# Substitutions in a nanobody against ribosomal protein bS6

The surface covered by this nanobody was a sheet of strands, with an adjoining loop and a short stretch of helix, on small ribosomal subunit protein bS6 from candidate phyla bacteria. It mixed aliphatic and aromatic side chains with charged ones, especially lysines. All structures and binding outcomes described here were computed, not measured.

Target sequence: MLIIWPGGFMRSYENILILDPTIEEDAIEKELKEIENLIKKGGGEIISIDKWGKKKLAYPIKKNDTGYYFLLNLKLKPKAVGDIELKYKLNQNILRYSIIGKEEDAKL

Starting nanobody: EVQLVESGGGQVETGGSLRLSCQASGSILGFDLLAWFRQRPGKEREFVATITADEDSATYGSSVKGRFTISRDNAKSTVYLQMNSLKPEDTAVYYCYALGPDYTSWGQGTQVTVSS

Predicted structure:
């Protein structure tokens, strides 16, 4: 795959987050702000945050059967995705995450 | 890993209805979230609808709310998208998506074309 690398090129991503249901609502907002800062620090931009609310999980995580679900629409440099996923993996308040590119990687 | 295959796409007139199906090759009970996304011509892929392990817990994109209904049939390992009051702007490839603890799964898509 040949693409023009990322200094001026951003791609769009859907980022799904499931957060720990035991944290209080103001702690959720603080956590989301920290995630926004992480994304901006990587040179990214948050287009929107859709709050889907507290919903059931298919399997319990940390003995929780629910989680707070979010969809973030992001613009990121493709290189930043791995760094963000690593930070998500280390974040004890994030139970699940997914970052999916909206564009096919068929570009040269 | 569970494979997803969409079907039920096709051509329909403005105001019409279609029902999309997403058949999984195994149980869908292990996924936290099942969803439909779409990619309209010349546009980025966008969120359409999601349903979680609780079948009553669905969320919709603003452009489809009130017209589309997501549902699931766990016994048939199938996710549905009932699309009513279709508009030309709903013309897109529709993709099924599943998020679980170990992996995500993604269908190849089905084309929906709404003619004026």
């Amino acid at each position: 795959m040949l693409i023009i690398w990322p200094g001026g090129f951003m791609r769009s991503y859907e980022n799904i987050l499931i957060l720990d249901p035991t944290i209080e609502e103001d702690a959720i907002e603080k956590e989301l702000k920290e995630i926004e800062n992480l994304i901006k620090k990587g040179g990214g931009e948050i287009i929107s945050i859709d709050k889907w609310g507290k919903k059931k999980l298919a399997y319990p995580i940390k003995k929780n059967d629910t989680g707070y679900y979010f969809l973030l629409n992001l613009k990121l440099k493709p290189k930043a995705v791995g760094d963000i996923e690593l930070k998500y993996k280390l974040n004890q308040n994030i139970l699940r995450y997914s970052i999916i590119g909206k564009e096919e990687d068929a570009k040269l | 890993e569970v494979q997803l295959v969409e079907s039920g796409g096709g051509q329909v007139e403005t105001g019409g209805s279609l029902r999309l199906s997403c058949q999984a090759s195994g149980s869908i009970l292990g996924f936290d979230l099942l969803a439909w996304f779409r990619q309209r011509p010349g546009k980025e892929r966008e969120f359409v609808a999601t349903i979680t392990a609780d079948e009553d817990s669905a969320t919709y994109g603003s452009s489809v709310k009130g017209r589309f209904t997501i549902s699931r049939d766990n016994a048939k390992s199938t996710v549905y998208l009932q699309m009513n009051s279709l508009k030309p702007e709903d013309t897109a490839v529709y993709y099924c998506y599943a998020l679980g603890p170990d992996y995500t799964s993604w269908g190849q898509g089905t084309q929906v074309t709404v003619s004026s």

Residues are numbered sequentially along each chain, not by an antibody scheme. Every substitution was in the nanobody, whose binding loops are CDR1, CDR2 and CDR3. Each mutant was built on the best design so far and compared with it.

## Asp32Leu

Asp32Leu, in CDR1, raised predicted affinity greatly. The starting design had no reliable binding orientation, whereas Leu32 settled against target Ile18, Leu57, Tyr59, Ile61 and Arg96, and its backbone hydrogen-bonded to target Tyr69. This largely hydrophobic patch probably suited leucine because it could be buried without the cost of stripping water from a carboxylate. The mutant became the best design so far.

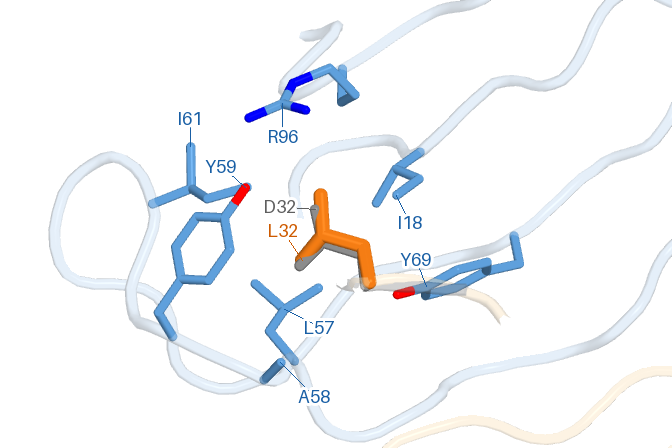
Asp32Leu among target Ile18, Leu57, Tyr59, Ile61 and Arg96, with the old side chain gray, the new one orange and target residues blue. Throughout, dashed lines are the polar contacts of just the one model drawn; the text goes by what most predictions agree on, which may be fewer bonds.

## Leu32Glu and Leu99Pro

Combining Leu32Glu with Leu99Pro in CDR3 had a strongly negative predicted effect, and the complex could no longer be modelled with confidence. Glutamate returned a negative charge to the position facing the hydrophobic patch. Proline removed the leucine that had rested on target Arg96 and restricted the backbone. Either could have been responsible, and neither was kept.

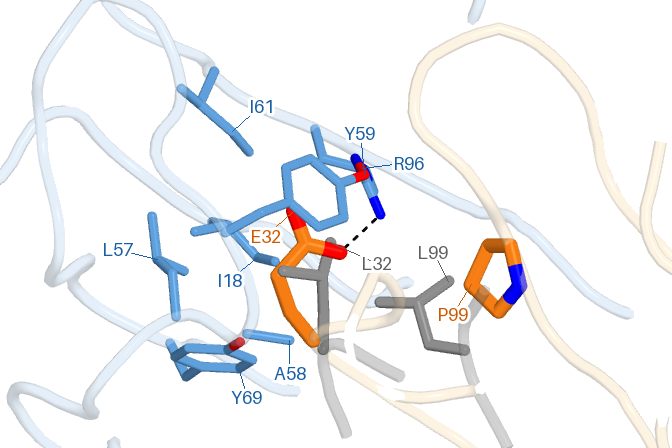
Leu32Glu and Leu99Pro, shown with target Ile18, Leu57, Tyr59, Ile61 and Arg96.

## Ala53Tyr and Thr59Lys

The CDR2 mutant carrying Ala53Tyr and Thr59Lys was predicted to bind much more weakly. Tyr53 extended alanine's contact with target Ala58 to target Lys56 and Leu57. Lys59 still touched target Trp52 but lacked threonine's hydrogen bond to target Lys55. Replacing a hydroxyl with a positive charge near that lysine may have hurt, although the bulky tyrosine could also have contributed.

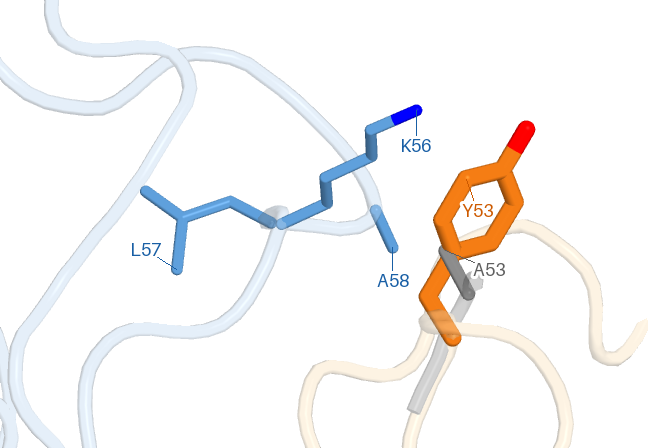
Ala53Tyr beside target Lys56, Leu57 and Ala58.

## Leu32Phe and Leu33Phe

Predicted affinity fell sharply with Leu32Phe and Leu33Phe in CDR1. Phe32 added target Ala58 to leucine's contacts but lost the backbone hydrogen bond to target Tyr69. Phe33, like Leu33, lay against target Ile16, Trp52 and Tyr69. Elsewhere, binder Ser57 gained a hydrogen bond to target Lys55, while binder Ala53, Tyr97 and Pro101 lost contacts. The neighboring rings may have been too bulky for the loops to seat properly.

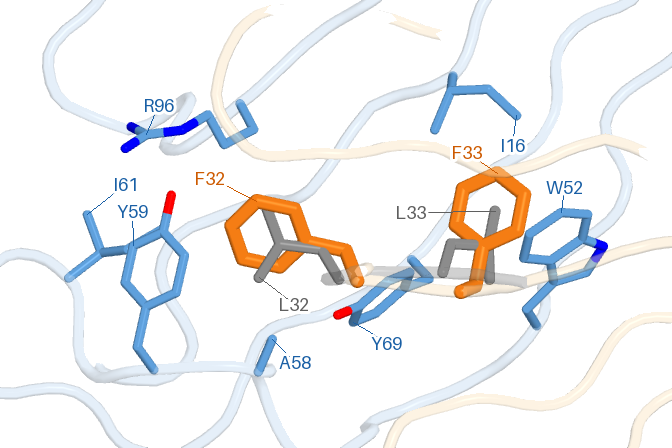
Leu32Phe and Leu33Phe with target Ile16, Trp52, Tyr59, Tyr69 and Arg96.

## Gly100Ser and Thr104His

Gly100Ser and Thr104His, both in CDR3, were together expected to reduce affinity. His104 hydrogen-bonded to target Ser98 and leaned on target Ile100, which threonine had only grazed. Ser100, however, lost glycine's backbone hydrogen bond to target Arg96, and binder Leu32 slipped off target Leu57. These losses may have outweighed histidine's new contacts.

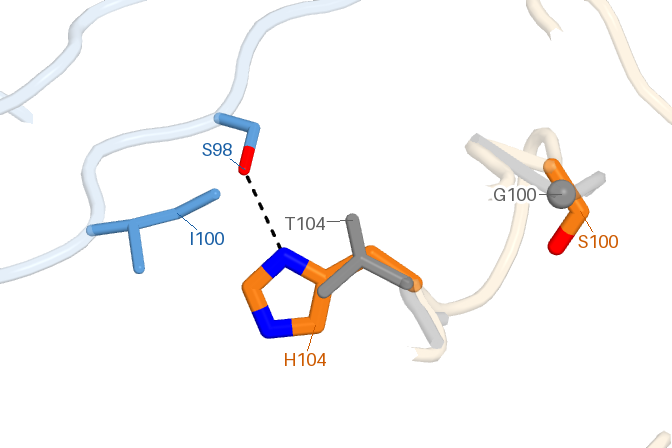
Thr104His and Gly100Ser, shown with target Ser98 and Ile100.

## Leu29Gly

Leu29Gly, in CDR1, left predicted affinity essentially unchanged and was not kept. Both residues merely brushed target Ala58, so the leucine apparently contributed little. The backbone hydrogen bond from binder Pro101 to target Arg96 also disappeared, suggesting that this bond was not decisive by itself.

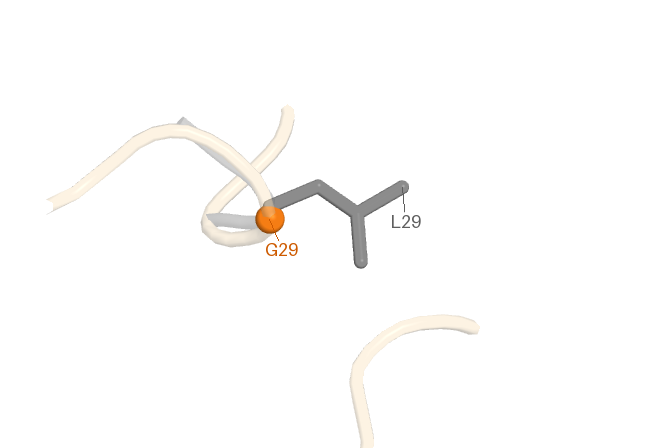
Leu29Gly, with no target residue near enough to be drawn.

## Leu32Phe and Thr59Ser

The mutant pairing Leu32Phe with Thr59Ser ranked lower. Phe32 again reached target Ala58, this time keeping the bond to target Tyr69, and Ser59 preserved threonine's contacts with target Trp52 and Lys55. Binder Ala53 and Pro101 lost their contacts with target Ala58 and Arg96, respectively. These small differences did not clearly explain the decline, though a poorer fit of the ring was consistent with both Phe32 mutants.

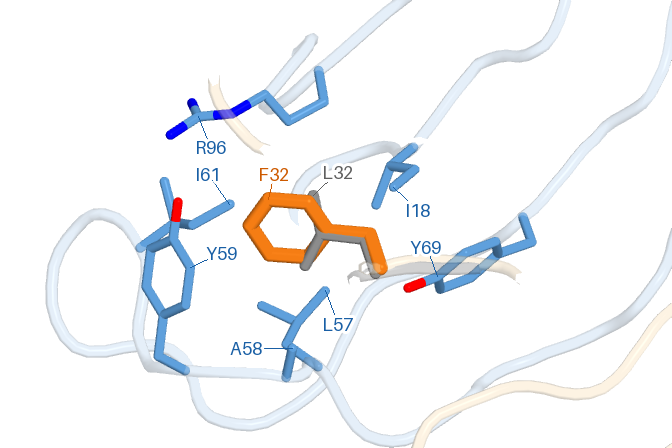
Leu32Phe among target Ile18, Leu57, Ala58, Tyr59, Ile61 and Arg96.

## Leu33Tyr and Ser57Lys

With Leu33Tyr and Ser57Lys in CDR2, the predicted effect was strongly negative. Tyr33 touched the same target residues as leucine. Ser57 had lain against target Lys55 and made a backbone hydrogen bond to it, but Lys57 only skimmed target Lys54 and Lys55. The salt bridge between binder Glu44 and target Lys75 also broke. Repulsion among the lysines and crowding at position 33 were both plausible causes.

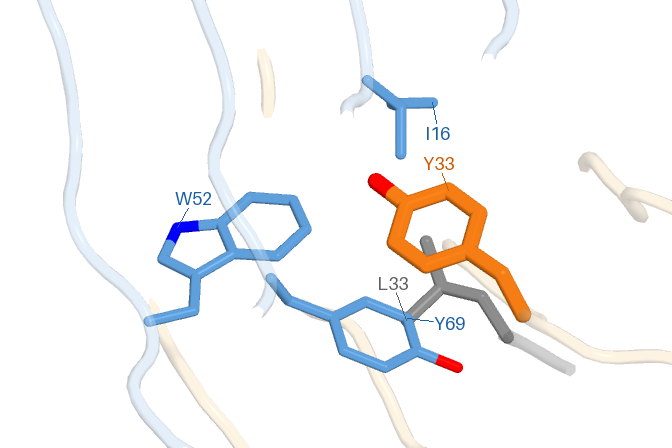
Leu33Tyr beside target Ile16, Trp52 and Tyr69.

## Leu99His

Leu99His alone lowered predicted affinity substantially. Leucine had rested against target Arg96, whereas histidine made only glancing contact with target Tyr97 and Ser98. Binder Pro101 also lost its bond to Arg96, and binder Ala53 left target Ala58. An arginine offers a hydrocarbon stem as well as a charge, and leucine probably covered it better than the polar ring could.

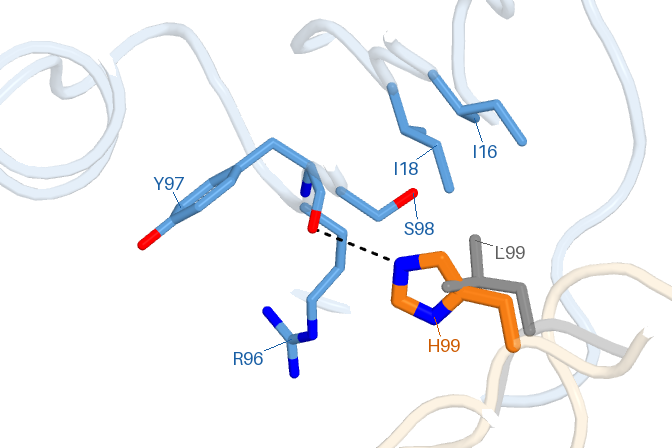
Leu99His near target Ile16, Ile18, Arg96, Tyr97 and Ser98.

## Leu32Ser and Ala58Val

Introducing Leu32Ser with Ala58Val in CDR2 was expected to reduce affinity severely, and no dependable binding orientation remained. Binder Ala58 had scarcely reached target Lys55, while Leu32 had covered the hydrophobic patch. Small, polar serine was therefore the likelier cause, although valine was not tested separately.

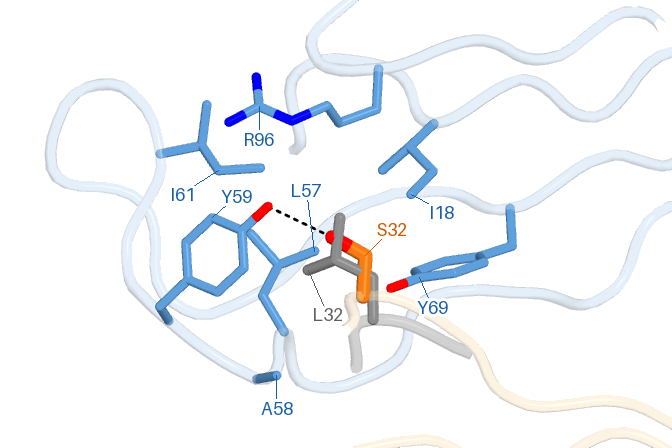
Leu32Ser with target Ile18, Leu57, Tyr59, Ile61 and Arg96.

## Leu29Ile

The Leu29Ile mutant ranked about level with the best design so far and was not adopted. Isoleucine, like leucine and glycine, lay at the fringe of target Ala58. Side-chain shape seemed to matter little at this edge of the interface.

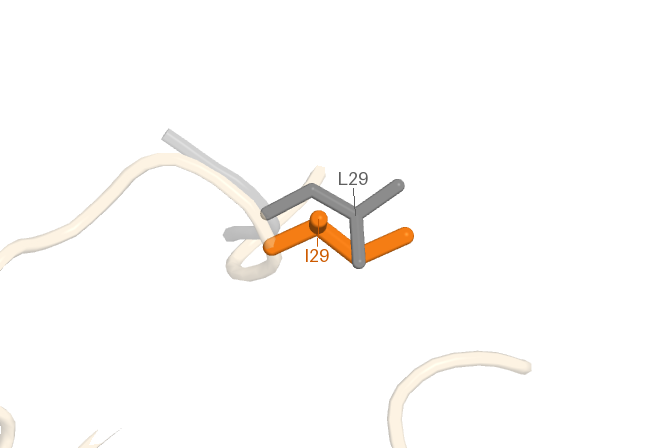
Leu29Ile, with no target residue within drawing range.

## Gly30Ser and Thr50Val

Gly30Ser in CDR1 and Thr50Val in CDR2 gave a mutant predicted to bind more tightly. Ser30 stayed at the margin of target Ala58 and Tyr59, and Val50 kept threonine's contact with target Trp52. Binder Thr59 gained a hydrogen bond to that tryptophan's backbone, while binder Leu33 lost touch with the residue. Exchanging a hydroxyl for a methyl may have suited the aromatic ring, but neither substitution could be credited alone. Both were carried forward in the new best design so far.

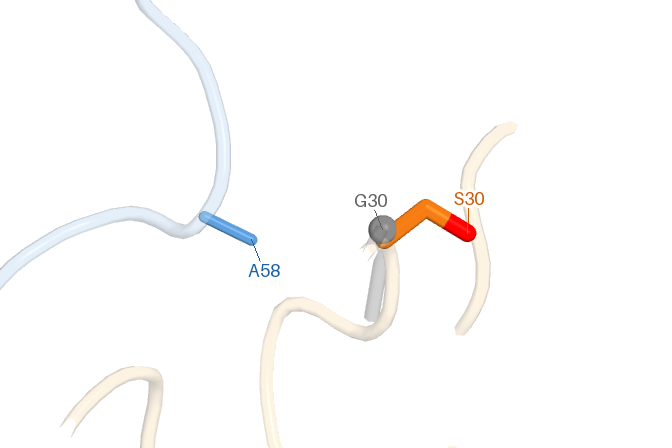
Gly30Ser near target Ala58.

## Val50Lys and Thr52Asn

Predicted affinity dropped steeply with Val50Lys and Thr52Asn in CDR2, and the nanobody could not be placed reliably. Val50 had contacted target Trp52, and binder Thr52 had lain against target Lys55 and Tyr69. Compact, branched side chains may have fitted these sites better than a long, charged lysine or an amide.

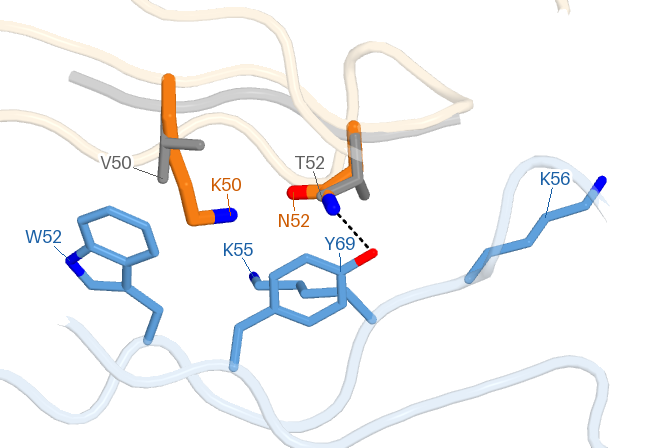
Thr52Asn and Val50Lys with target Trp52, Lys55, Lys56 and Tyr69.

## Pro101Arg

Pro101Arg, in CDR3, had a roughly neutral predicted effect and was not retained here. Arginine reproduced proline's contact with target Tyr59 and its backbone hydrogen bond to target Arg96, while binder Asp54 newly touched target Lys56. A bond made by the backbone can survive a very different side chain, which may explain the tolerance.

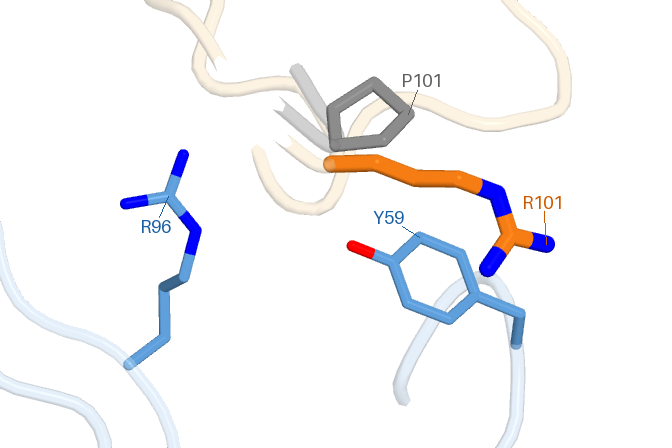
Pro101Arg beside target Tyr59 and Arg96.

## Leu32Ile and Leu33Ala

Leu32Ile with Leu33Ala made little difference to predicted affinity, and the pair was not kept. Ile32 held the hydrophobic patch and the bond to target Tyr69 but no longer reached target Arg96. Ala33 lost target Ile16 and only grazed Tyr69. New hydrogen bonds, from binder Ser30 to target Tyr59 and from binder Thr52 and Ala53 to the backbone of target Lys56, may have offset the reduced packing.

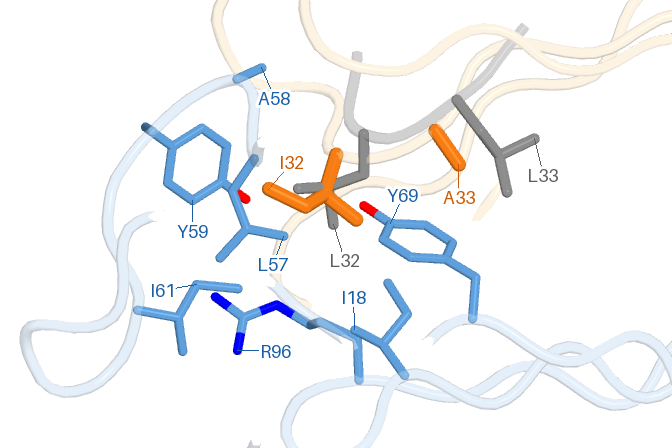
Leu32Ile and Leu33Ala with target Ile18, Leu57, Tyr59, Ile61 and Tyr69.

## Ser57Asn and Pro101Arg

Together, Ser57Asn and Pro101Arg were expected to enhance affinity. Asn57 kept serine's backbone hydrogen bond to target Lys55 and added a bond to the backbone of target Lys54, while Arg101 again matched proline's contacts. Binder Thr52 gained a bond to the backbone of target Lys56, though binder Arg45, Ala53 and Trp106 lost contacts. Since Pro101Arg alone had been neutral, the gain probably came from asparagine's longer polar reach, alone or in concert with arginine. This mutant became the best design so far.

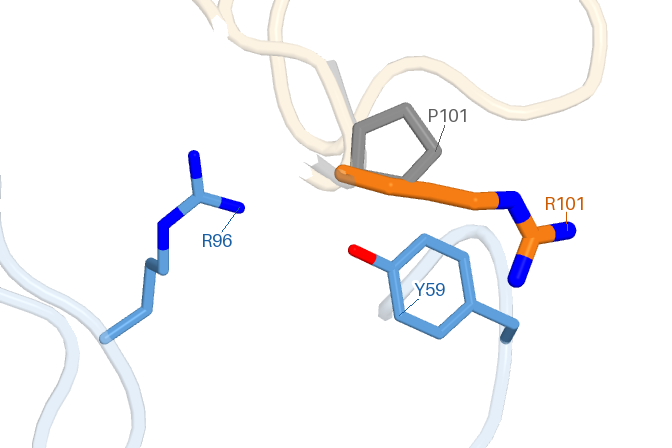
Pro101Arg with target Tyr59 and Arg96.

## Ala53Asp and Thr59Val

The mutant with Ala53Asp and Thr59Val ranked far lower. Asp53 touched target Lys56, as alanine had, without forming a salt bridge. Val59 still rested on target Trp52 but lost the hydrogen bonds to its backbone and to target Lys55, and binder Asn57 lost its bonds too. Binder Tyr97 and Trp106 gained contacts elsewhere. Valine resembles threonine in shape but has no hydroxyl, so the loss of this polar network was a likely explanation, though aspartate may have shared the blame.

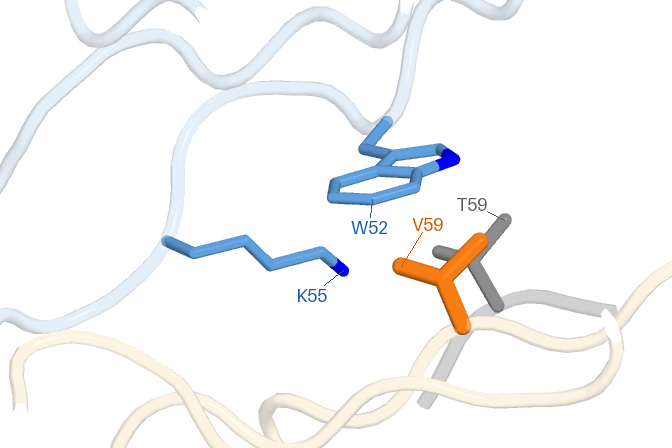
Thr59Val beside target Trp52 and Lys55.

## Leu32Asn and Gly100Ala

Leu32Asn combined with Gly100Ala was predicted to bind far more weakly. Asn32 hydrogen-bonded to target Tyr59 and Arg96 and kept the bond to target Tyr69, but gave up target Ile18, Leu57 and Ile61. Ala100 preserved glycine's backbone bond to Arg96, and binder Arg45, Ala53 and Tyr97 gained contacts. The added polar interactions probably could not replace leucine's hydrophobic burial, although a cost from alanine was not excluded.

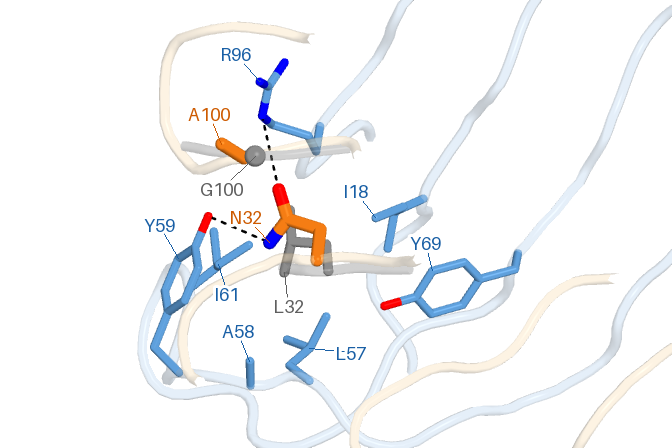
Leu32Asn and Gly100Ala with target Ile18, Leu57, Tyr59, Ile61 and Arg96.

## The final design

The best design overall carried Gly30Ser, Asp32Leu, Thr50Val, Ser57Asn and Pro101Arg. It ranked far higher than the starting nanobody, and its interface was modelled with confidence.

Final sequence: EVQLVESGGGQVETGGSLRLSCQASGSILSFLLLAWFRQRPGKEREFVAVITADEDNATYGSSVKGRFTISRDNAKSTVYLQMNSLKPEDTAVYYCYALGRDYTSWGQGTQVTVSS

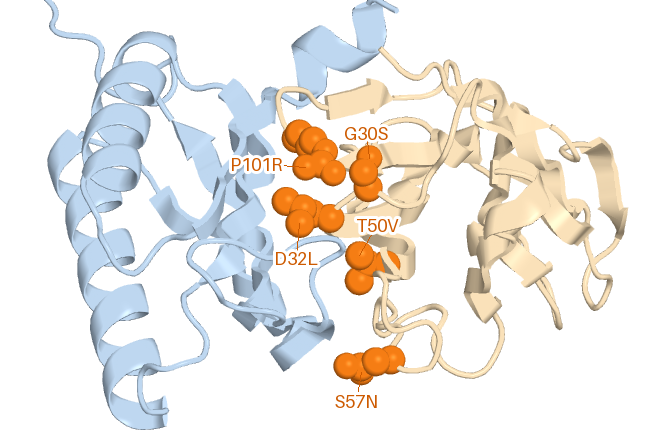
The final complex, with the target pale blue, the nanobody pale orange and side chains that differ from the start as orange spheres.

## What this target wants from a binder

Above all, the predictions favored a medium-sized aliphatic side chain at binder position 32, against target Ile18, Leu57, Tyr59 and Ile61. Leucine served well and isoleucine was tolerated alongside Ala33, whereas every design with a polar, charged or aromatic residue there ranked lower. Binder Leu99 was preferred to histidine against target Arg96, and neither mutant replacing binder Gly100 fared well.

Along target Trp52 to Lys56, the predictions favored compact, uncharged CDR2 residues: Val50 for packing, and Thr52, Asn57 and Thr59 for hydrogen bonds. Lysine at binder positions 50, 57 or 59 and aromatic rings at 33 appeared only in much lower-ranked mutants, so they looked best avoided, though each came with a second substitution. Binder positions 29 and 101 tolerated the changes tried.

The framework completed the modelled interface. Binder Phe47 lay against target Trp52 and Leu71, Glu44 formed salt bridges with target Lys75 and Lys102, and Arg45 with target Glu14 and Asp105, but these positions were never varied. Overall, the predictions favored matching each side chain's size and polarity to its patch of the target over simply adding contacts.